The target is a PqqD family peptide modification chaperone from a Candidatus Aenigmatarchaeota archaeon, possibly a single domain of the full protein.

Target sequence: MLENKKPLLAKNLKIIEYVGILYATFDGERIWEIDRGTYAVMRMCDGKKTVKEIAKEIAEKIDSTVEDVLPTLERILTDLEKHKFITFL

Starting nanobody: QVQLQESGGGLVQAGGSLRLSCAASGRTVNILSMAWFRQTPGKEREFVAAIDLILDETLYADSVKGRLTISRGNAKNTVSLQMNVLKPDDTAVYYCAAEPGNVEDEKDYWGQGTQVTVSS

The two are predicted to dock like this:
Amino acid sequence: MLENKKPLLAKNLKIIEYVGILYATFDGERIWEIDRGTYAVMRMCDGKKTVKEIAKEIAEKIDSTVEDVLPTLERILTDLEKHKFITFL
Amino acid sequence: QVQLQESGGGLVQAGGSLRLSCAASGRTVNILSMAWFRQTPGKEREFVAAIDLILDETLYADSVKGRLTISRGNAKNTVSLQMNVLKPDDTAVYYCAAEPGNVEDEKDYWGQGTQVTVSS
């Protein structure tokens, strides 16, 4: 189950801000636009918290429930892993 | 899916203040950040301010730093833009935007806009 895995942000990923838009890049040649909420999720990916634990923290911040947050969080994390921005431990 | 409604615009004299609000409705659990943009006729939309709803980190355009403050509103799924020491150059339609939490280009949600007019 993805919810029990521990996402870890890639150490070599760089984040650049330009006129209110965030970009991710490993080498400055390929860049991807990321939104601010996704960036906040990335910063929670410390390799120590499980996906479920991250969902609980988000739910408390946005006055929601883990049940409601978890599907959205799992979609975001799956997309991040696809781009190699995170790994699951 | 998500609908955004801005309010609080109007006419104000230079040096005055306004407080804009943006309320989100619909499937709001997917909104993890919100932002304000502004636009004058004939120009492209200009970034004003943004806040993430998880860590409460904010970002401001250089032209508005120290004068405008984005924050969570009092109501659930609401953000506010406190606008102080307004200048005629701040005259624009102000749009609220919400980002759907994705890496690839996915369309943001936008409000209809609220007019702010600053007279000299």

The site was mainly helical, taking in target Arg36 to Met44, Ile58 to Ile62 and Asp68 to His83, with the Trp32 to Asp35 loop alongside. Numbering runs sequentially along each chain and follows no antibody scheme. All structures and binding effects described here were computed, not measured.

## Variant 1

Gly101Trp/Asn102Glu replaced two CDR3 residues whose backbones hydrogen-bonded to target Asp35 and, for Asn102, Thr38. Predicted affinity was about unchanged, and the starting design remained the running best. The pose shifted, with Trp101 lying against a hydrophobic patch that included target Val41, Ile58 and Ile76. That burial may have been offset by losing the original hydrogen bonds.

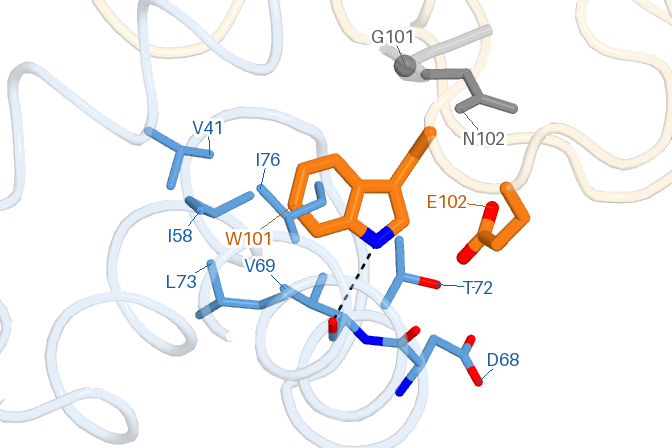
Gly101Trp/Asn102Glu near target Val41, Ile58 and Ile76, with the old binder laid onto the new pose (old side chains gray, new orange, target blue). These views use one predicted model apiece and draw its polar contacts as dashes; the discussion ignores those that don't recur across predictions.

## Variant 2

Glu99Gly/Asn102Ser changed Asn102 again, along with Glu99, which sat near the like-charged target Asp35 and hydrogen-bonded to the Arg36 backbone. The pair was predicted to be very harmful, and no reliable complex emerged. Ser102 was tolerated in later variants, so suspicion falls on Gly99, which may have loosened the loop.

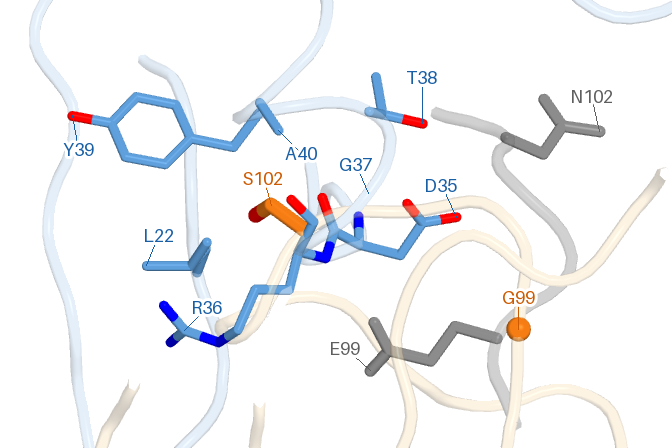
Glu99Gly/Asn102Ser laid onto the earlier pose, near target Asp35, Arg36 and Thr38.

## Variant 3

Leu32Asp/Asp56Asn altered a CDR1 leucine resting on target Gly37 and a CDR2 aspartate grazing target Lys61. Predicted affinity decreased sharply, and the binder could not be placed with confidence. A carboxylate facing hydrophobic surface is the likelier cause, though the swaps were not separated.

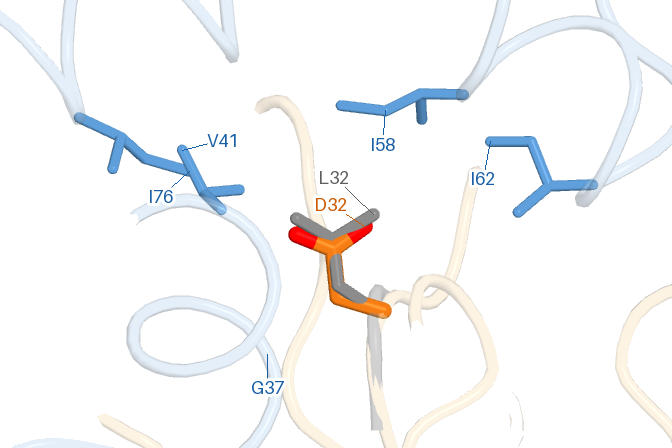
Leu32Asp laid onto the earlier pose, near target Gly37, Val41 and Ile62.

## Variant 4

In Val29Ile/Glu104Trp, the old valine touched target Asp68 and Val69, and the glutamate touched His83. The swaps were predicted to be harmless but were not kept. Trp104 hydrogen-bonded to target Asp79, while binder Val103 lost target His83 and Phe85, suggesting an even trade.

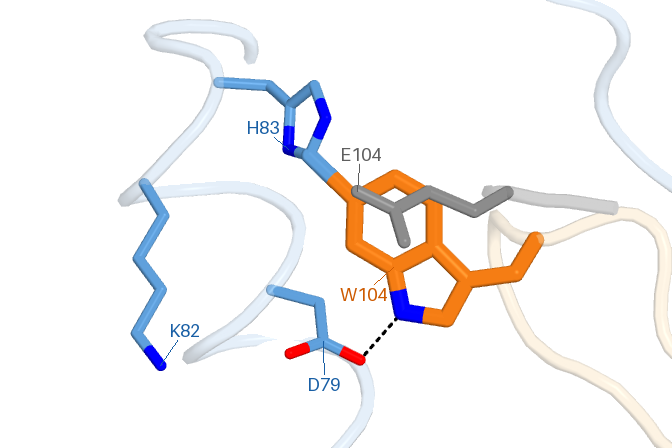
Glu104Trp beside target Asp79, Lys82 and His83.

## Variant 5

Asp52Asn/Ile54Asp/Leu55Phe/Asp105Asn changed three CDR2 residues gathered around target Ala40, plus Asp105, which had no lasting contact. This variant was predicted to bind far more weakly and had no dependable pose. Burying Asp54 where isoleucine had met target Ala40 and Ile58 could explain this, but any of the four swaps may have contributed.

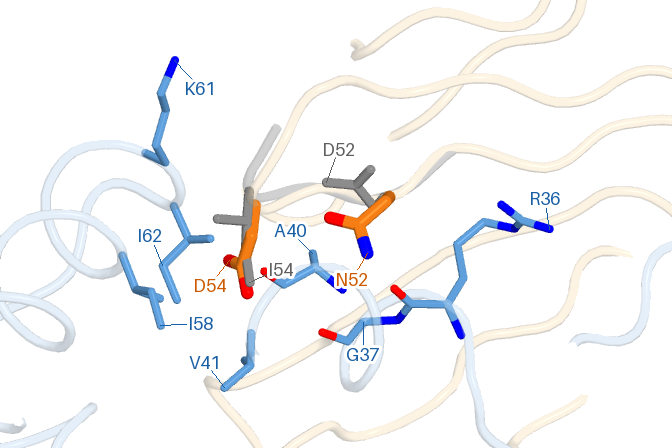
Ile54Asp and Asp52Asn laid onto the earlier pose, near target Arg36, Ala40 and Ile58.

## Variant 6

Glu57Asp shortened the CDR2 side chain that formed a salt bridge with target Arg43. It was expected to enhance affinity and became the running best. Asp57 made the same bridge, so the contact alone does not explain the gain. Perhaps the shorter chain gave up less freedom on pairing.

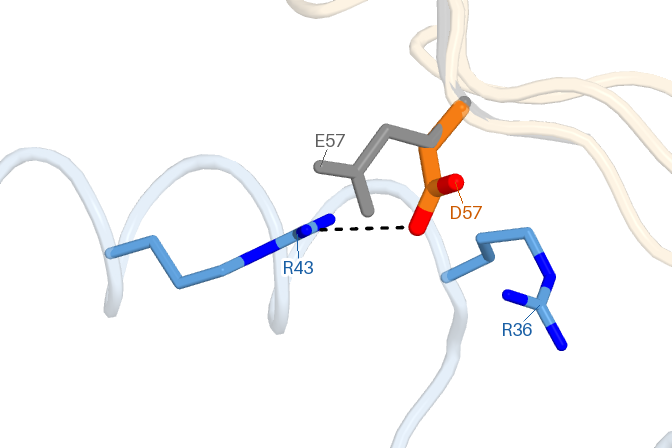
Glu57Asp with target Arg36 and Arg43.

## Variant 7

Ala50Leu/Leu53Glu involved two marginal contacts, the alanine with target Arg36 and the leucine with target Lys61 and Ile62. The pair was expected to hurt badly, and gave no trustworthy pose. Crowding by Leu50 or the new charge near target Ile62 are both possible causes.

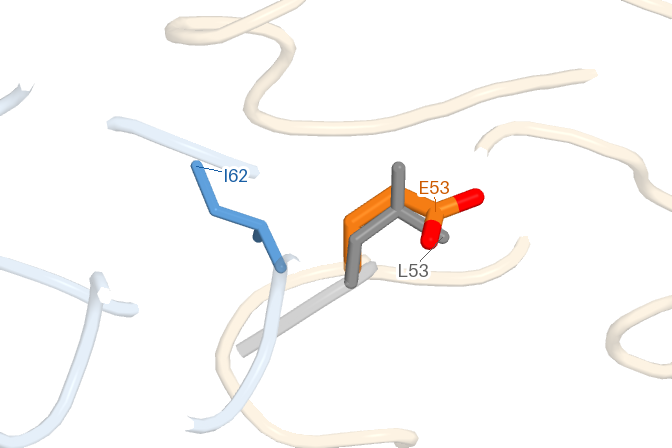
Leu53Glu laid onto the earlier pose, beside target Ile62.

## Variant 8

Val29Pro/Asn102Ser/Val103Ile/Glu104Gly combined the CDR1 contact to target Asp68 and Val69 with three CDR3 residues. In the running best, Asn102 bonded to target Asp35, Thr38 and Arg75, Val103 met Trp32, Ile34, His83 and Phe85, and Glu104 bonded to Trp32. Predicted affinity hardly moved, and nothing was carried forward. Ser102 preserved the backbone bonds, Ile103 added target Asp79 and Leu80, and Gly104 paired with the target Glu33 backbone. Pro29 lost contact, possibly cancelling those gains.

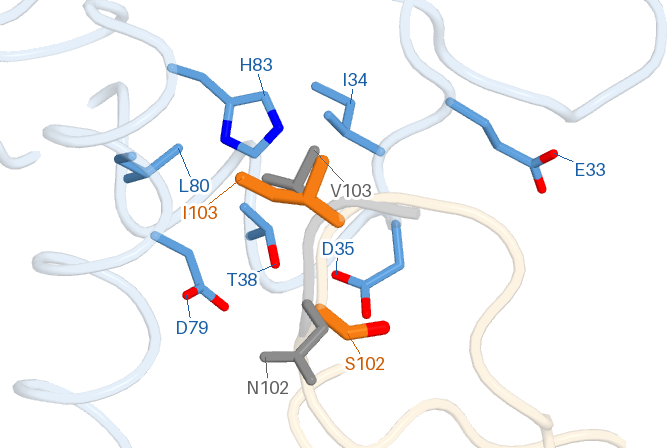
Val103Ile and Asn102Ser among target Ile34, Asp35, Thr38 and Leu80.

## Variant 9

Leu55Phe/Gly101Pro replaced a leucine lying on target Ala40 and Arg43 and a glycine whose backbone bonded to target Asp35 and Thr38. Predicted affinity increased, and both swaps joined the running best. Phe55 extended to target Met44, while Pro101 traded the hydrogen bonds for contact with target Ile76. Added hydrophobic contact and a stiffer loop probably outweighed the polar losses, which included salt bridges elsewhere, but neither swap can be credited alone.

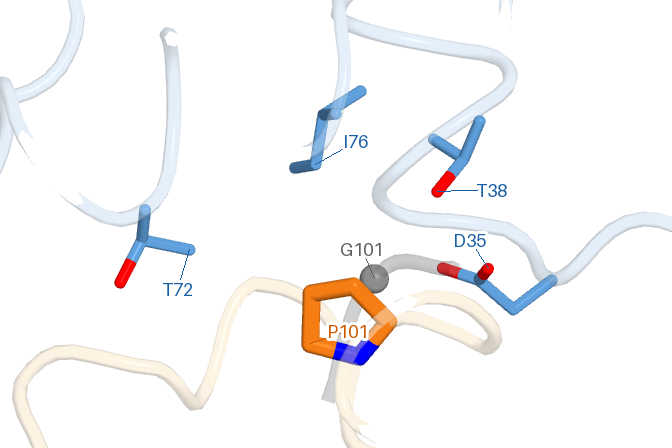
Gly101Pro with target Asp35, Thr38, Thr72 and Ile76.

## Variant 10

Ile54Val/Leu59His/Pro101Asn/Glu104Trp spanned two loops. Ile54 had touched target Ala40, Met44 and Ile58, Leu59 target Glu17 and Gly20, and Pro101 target Ile76, while Glu104 paired with target Arg75. The set was expected to reduce affinity and was dropped. His59 bonded to target Arg36 and Trp104 spread over the patch around target Leu80, but Val54 retained only Ala40. The smaller side chain or the missing proline may have cost more than the new contacts returned.

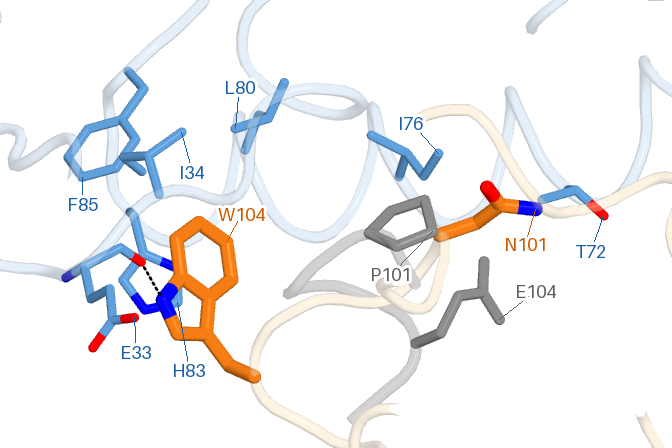
Glu104Trp and Pro101Asn near target Ile34, Ile76 and Leu80, with the old binder laid onto the new pose.

## Variant 11

Leu32Lys changed only the leucine touching target Gly37 and Ile62. It was predicted to be very harmful, leaving no convincing pose. Together with the aspartate in variant 3, this suggests that the nonpolar surface here accepts neither charge.

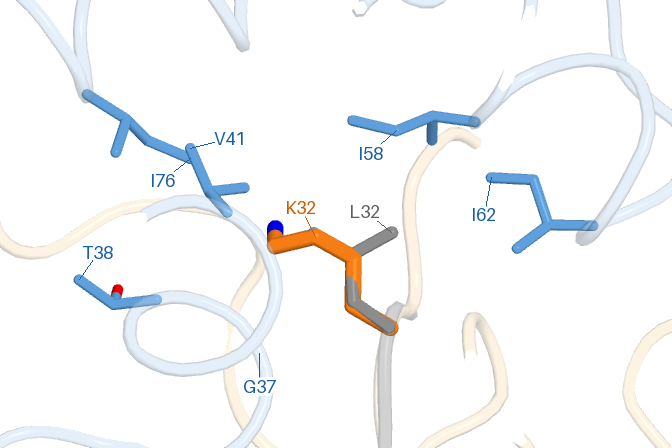
Leu32Lys near target Gly37, Val41, Ile58 and Ile62.

## Variant 12

Ala35Val enlarged a binder residue with no persistent target contact. The variant was predicted to bind more weakly. Val35 also stayed off the target, but contacts shifted at binder Asp52, Glu99 and Asn102, so the effect was probably indirect, through the nanobody's own packing.

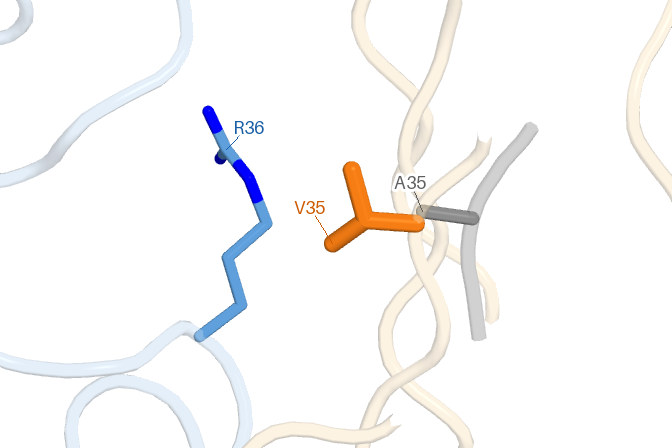
Ala35Val with target Arg36.

## Variant 13

Asn102Ser/Glu104Gly replaced an asparagine bonded to target Glu33 and Asp35 and the glutamate paired with target Arg75. The swaps were predicted to be harmless, and the running best stood. Ser102 bonded through its backbone to target Asp35 and Thr38, and Gly104 to the Glu33 backbone. Main-chain bonds apparently made up for the lost salt bridge.

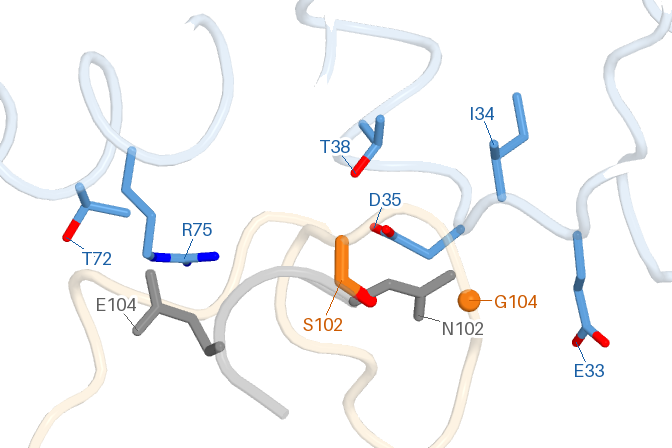
Asn102Ser/Glu104Gly with target Glu33, Asp35, Thr38 and Arg75.

## Variant 14

Val29Ala/Leu32Phe/Glu104Gly/Glu106Pro altered CDR1 and CDR3 together. Val29 had touched target Asp68 and Val69, Leu32 target Gly37 and Ile62, and Glu104 target Arg75, while Glu106 had no regular partner. The variant was predicted to bind more tightly and became the running best.

Phe32 added target Val41, Ile58 and Thr72, and Ala29 kept the valine's partners. Gly104 paired with the backbone of target Glu33, and Pro106 leaned on the same residue. An aromatic ring filling the space between helices is an attractive explanation, especially as Gly104 had appeared in neutral variants, but Phe32 was never tested alone.

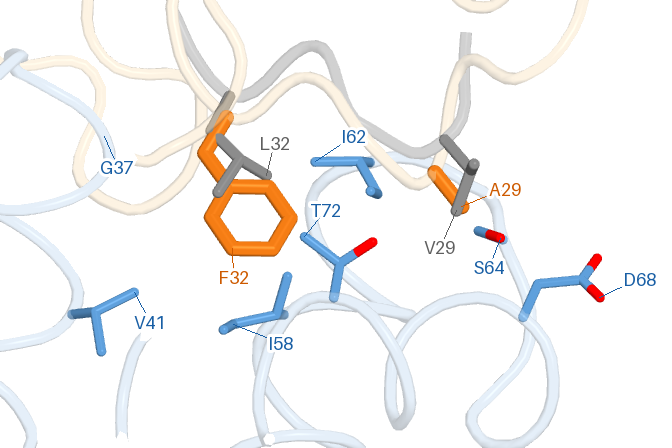
Leu32Phe and Val29Ala among target Val41, Ile58, Ile62 and Asp68.

## Variant 15

Pro101Ala removed a ring that rested on target Thr72 and Ile76, at a residue whose backbone bonded to target Arg75. Predicted affinity decreased greatly. Ala101 kept Ile76 and the hydrogen bond but lost Thr72, and binder Val103 lost target Trp32 and Phe85. These modest changes hardly account for so large an effect, though they hint that proline was holding this version of CDR3 in shape.

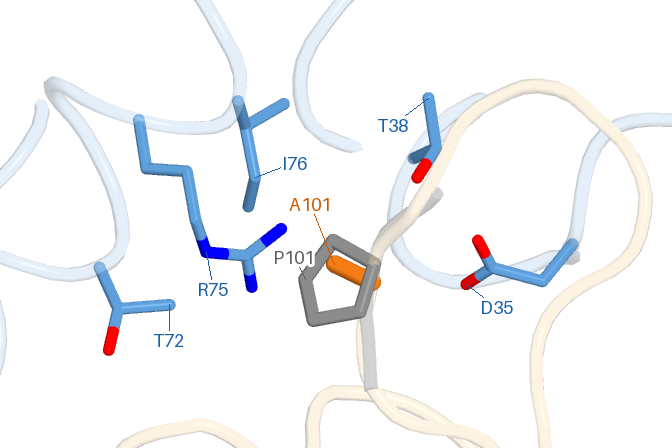
Pro101Ala with target Thr72, Arg75 and Ile76.

## Variant 16

Asn102Ile/Val103Phe changed the residue bonded through its backbone to target Asp35 and Thr38, and the valine seated among target Trp32, Ile34, Leu80, His83 and Phe85. The pair was expected to hurt severely. Phe103 still reached most of that patch, but backbone hydrogen bonds disappeared at binder positions 101, 102 and 104. Either the branched isoleucine or the larger ring may have pushed the loop out of register.

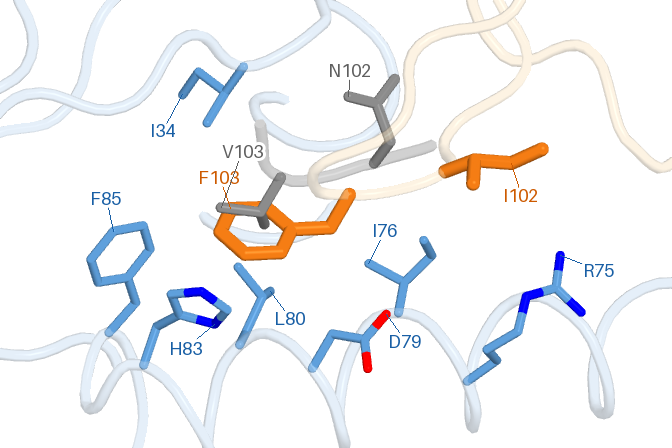
Asn102Ile/Val103Phe near target Ile34, Leu80, His83 and Phe85.

## Variant 17

Leu59Ile reshaped a side chain touching target Glu17, Gly20 and Arg36. Predicted affinity stayed about level, and leucine was retained. Ile59 lost only Gly20, which suggests that this contact mattered little.

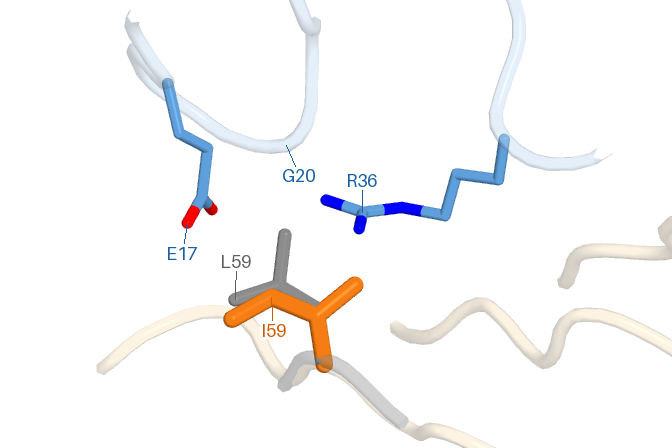
Leu59Ile with target Glu17, Gly20 and Arg36.

## The overall best

Variant 14 was the best design, carrying Val29Ala/Leu32Phe/Leu55Phe/Glu57Asp/Gly101Pro/Glu104Gly/Glu106Pro. It was predicted to bind far more tightly than the starting nanobody, with a confidently modelled interface.

Final sequence: QVQLQESGGGLVQAGGSLRLSCAASGRTANIFSMAWFRQTPGKEREFVAAIDLIFDDTLYADSVKGRLTISRGNAKNTVSLQMNVLKPDDTAVYYCAAEPPNVGDPKDYWGQGTQVTVSS

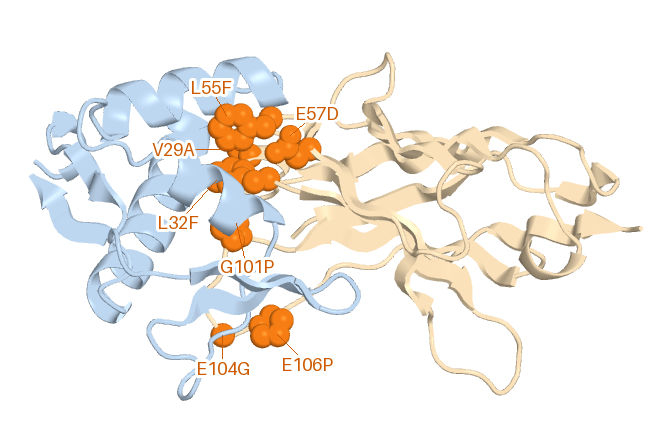
The whole final complex, with the target pale blue, the binder pale orange and side chains that differ from the start as orange spheres.

## What this target wants

The predictions favor hydrophobic coverage of the target's helices. In the best design, binder Phe32 lay against target Val41, Ile58 and Ile62, with binder Ile54 and Phe55 around target Ala40. Beside them, target Arg43 paired with acidic residues at binder positions 52 and 57, and aspartate was preferred to glutamate at 57.

In CDR3, they favor proline at 101, a small polar residue such as asparagine or serine at 102, and valine or isoleucine at 103 for the patch around target Ile34 and Phe85. This arrangement, with glycine at 104, let the loop's backbone hydrogen-bond to target Glu33, Asp35, Thr38 and Arg75. Binder positions 29 and 104 were comparatively forgiving, and 59 accepted isoleucine.

The clearest things to avoid in the binder are a charge at 32, alanine in place of Pro101 and valine at 35. Combined swaps also cast doubt on acids at 53 or 54, leucine at 50, glycine at 99, and bulky hydrophobic residues at 102 and 103 together.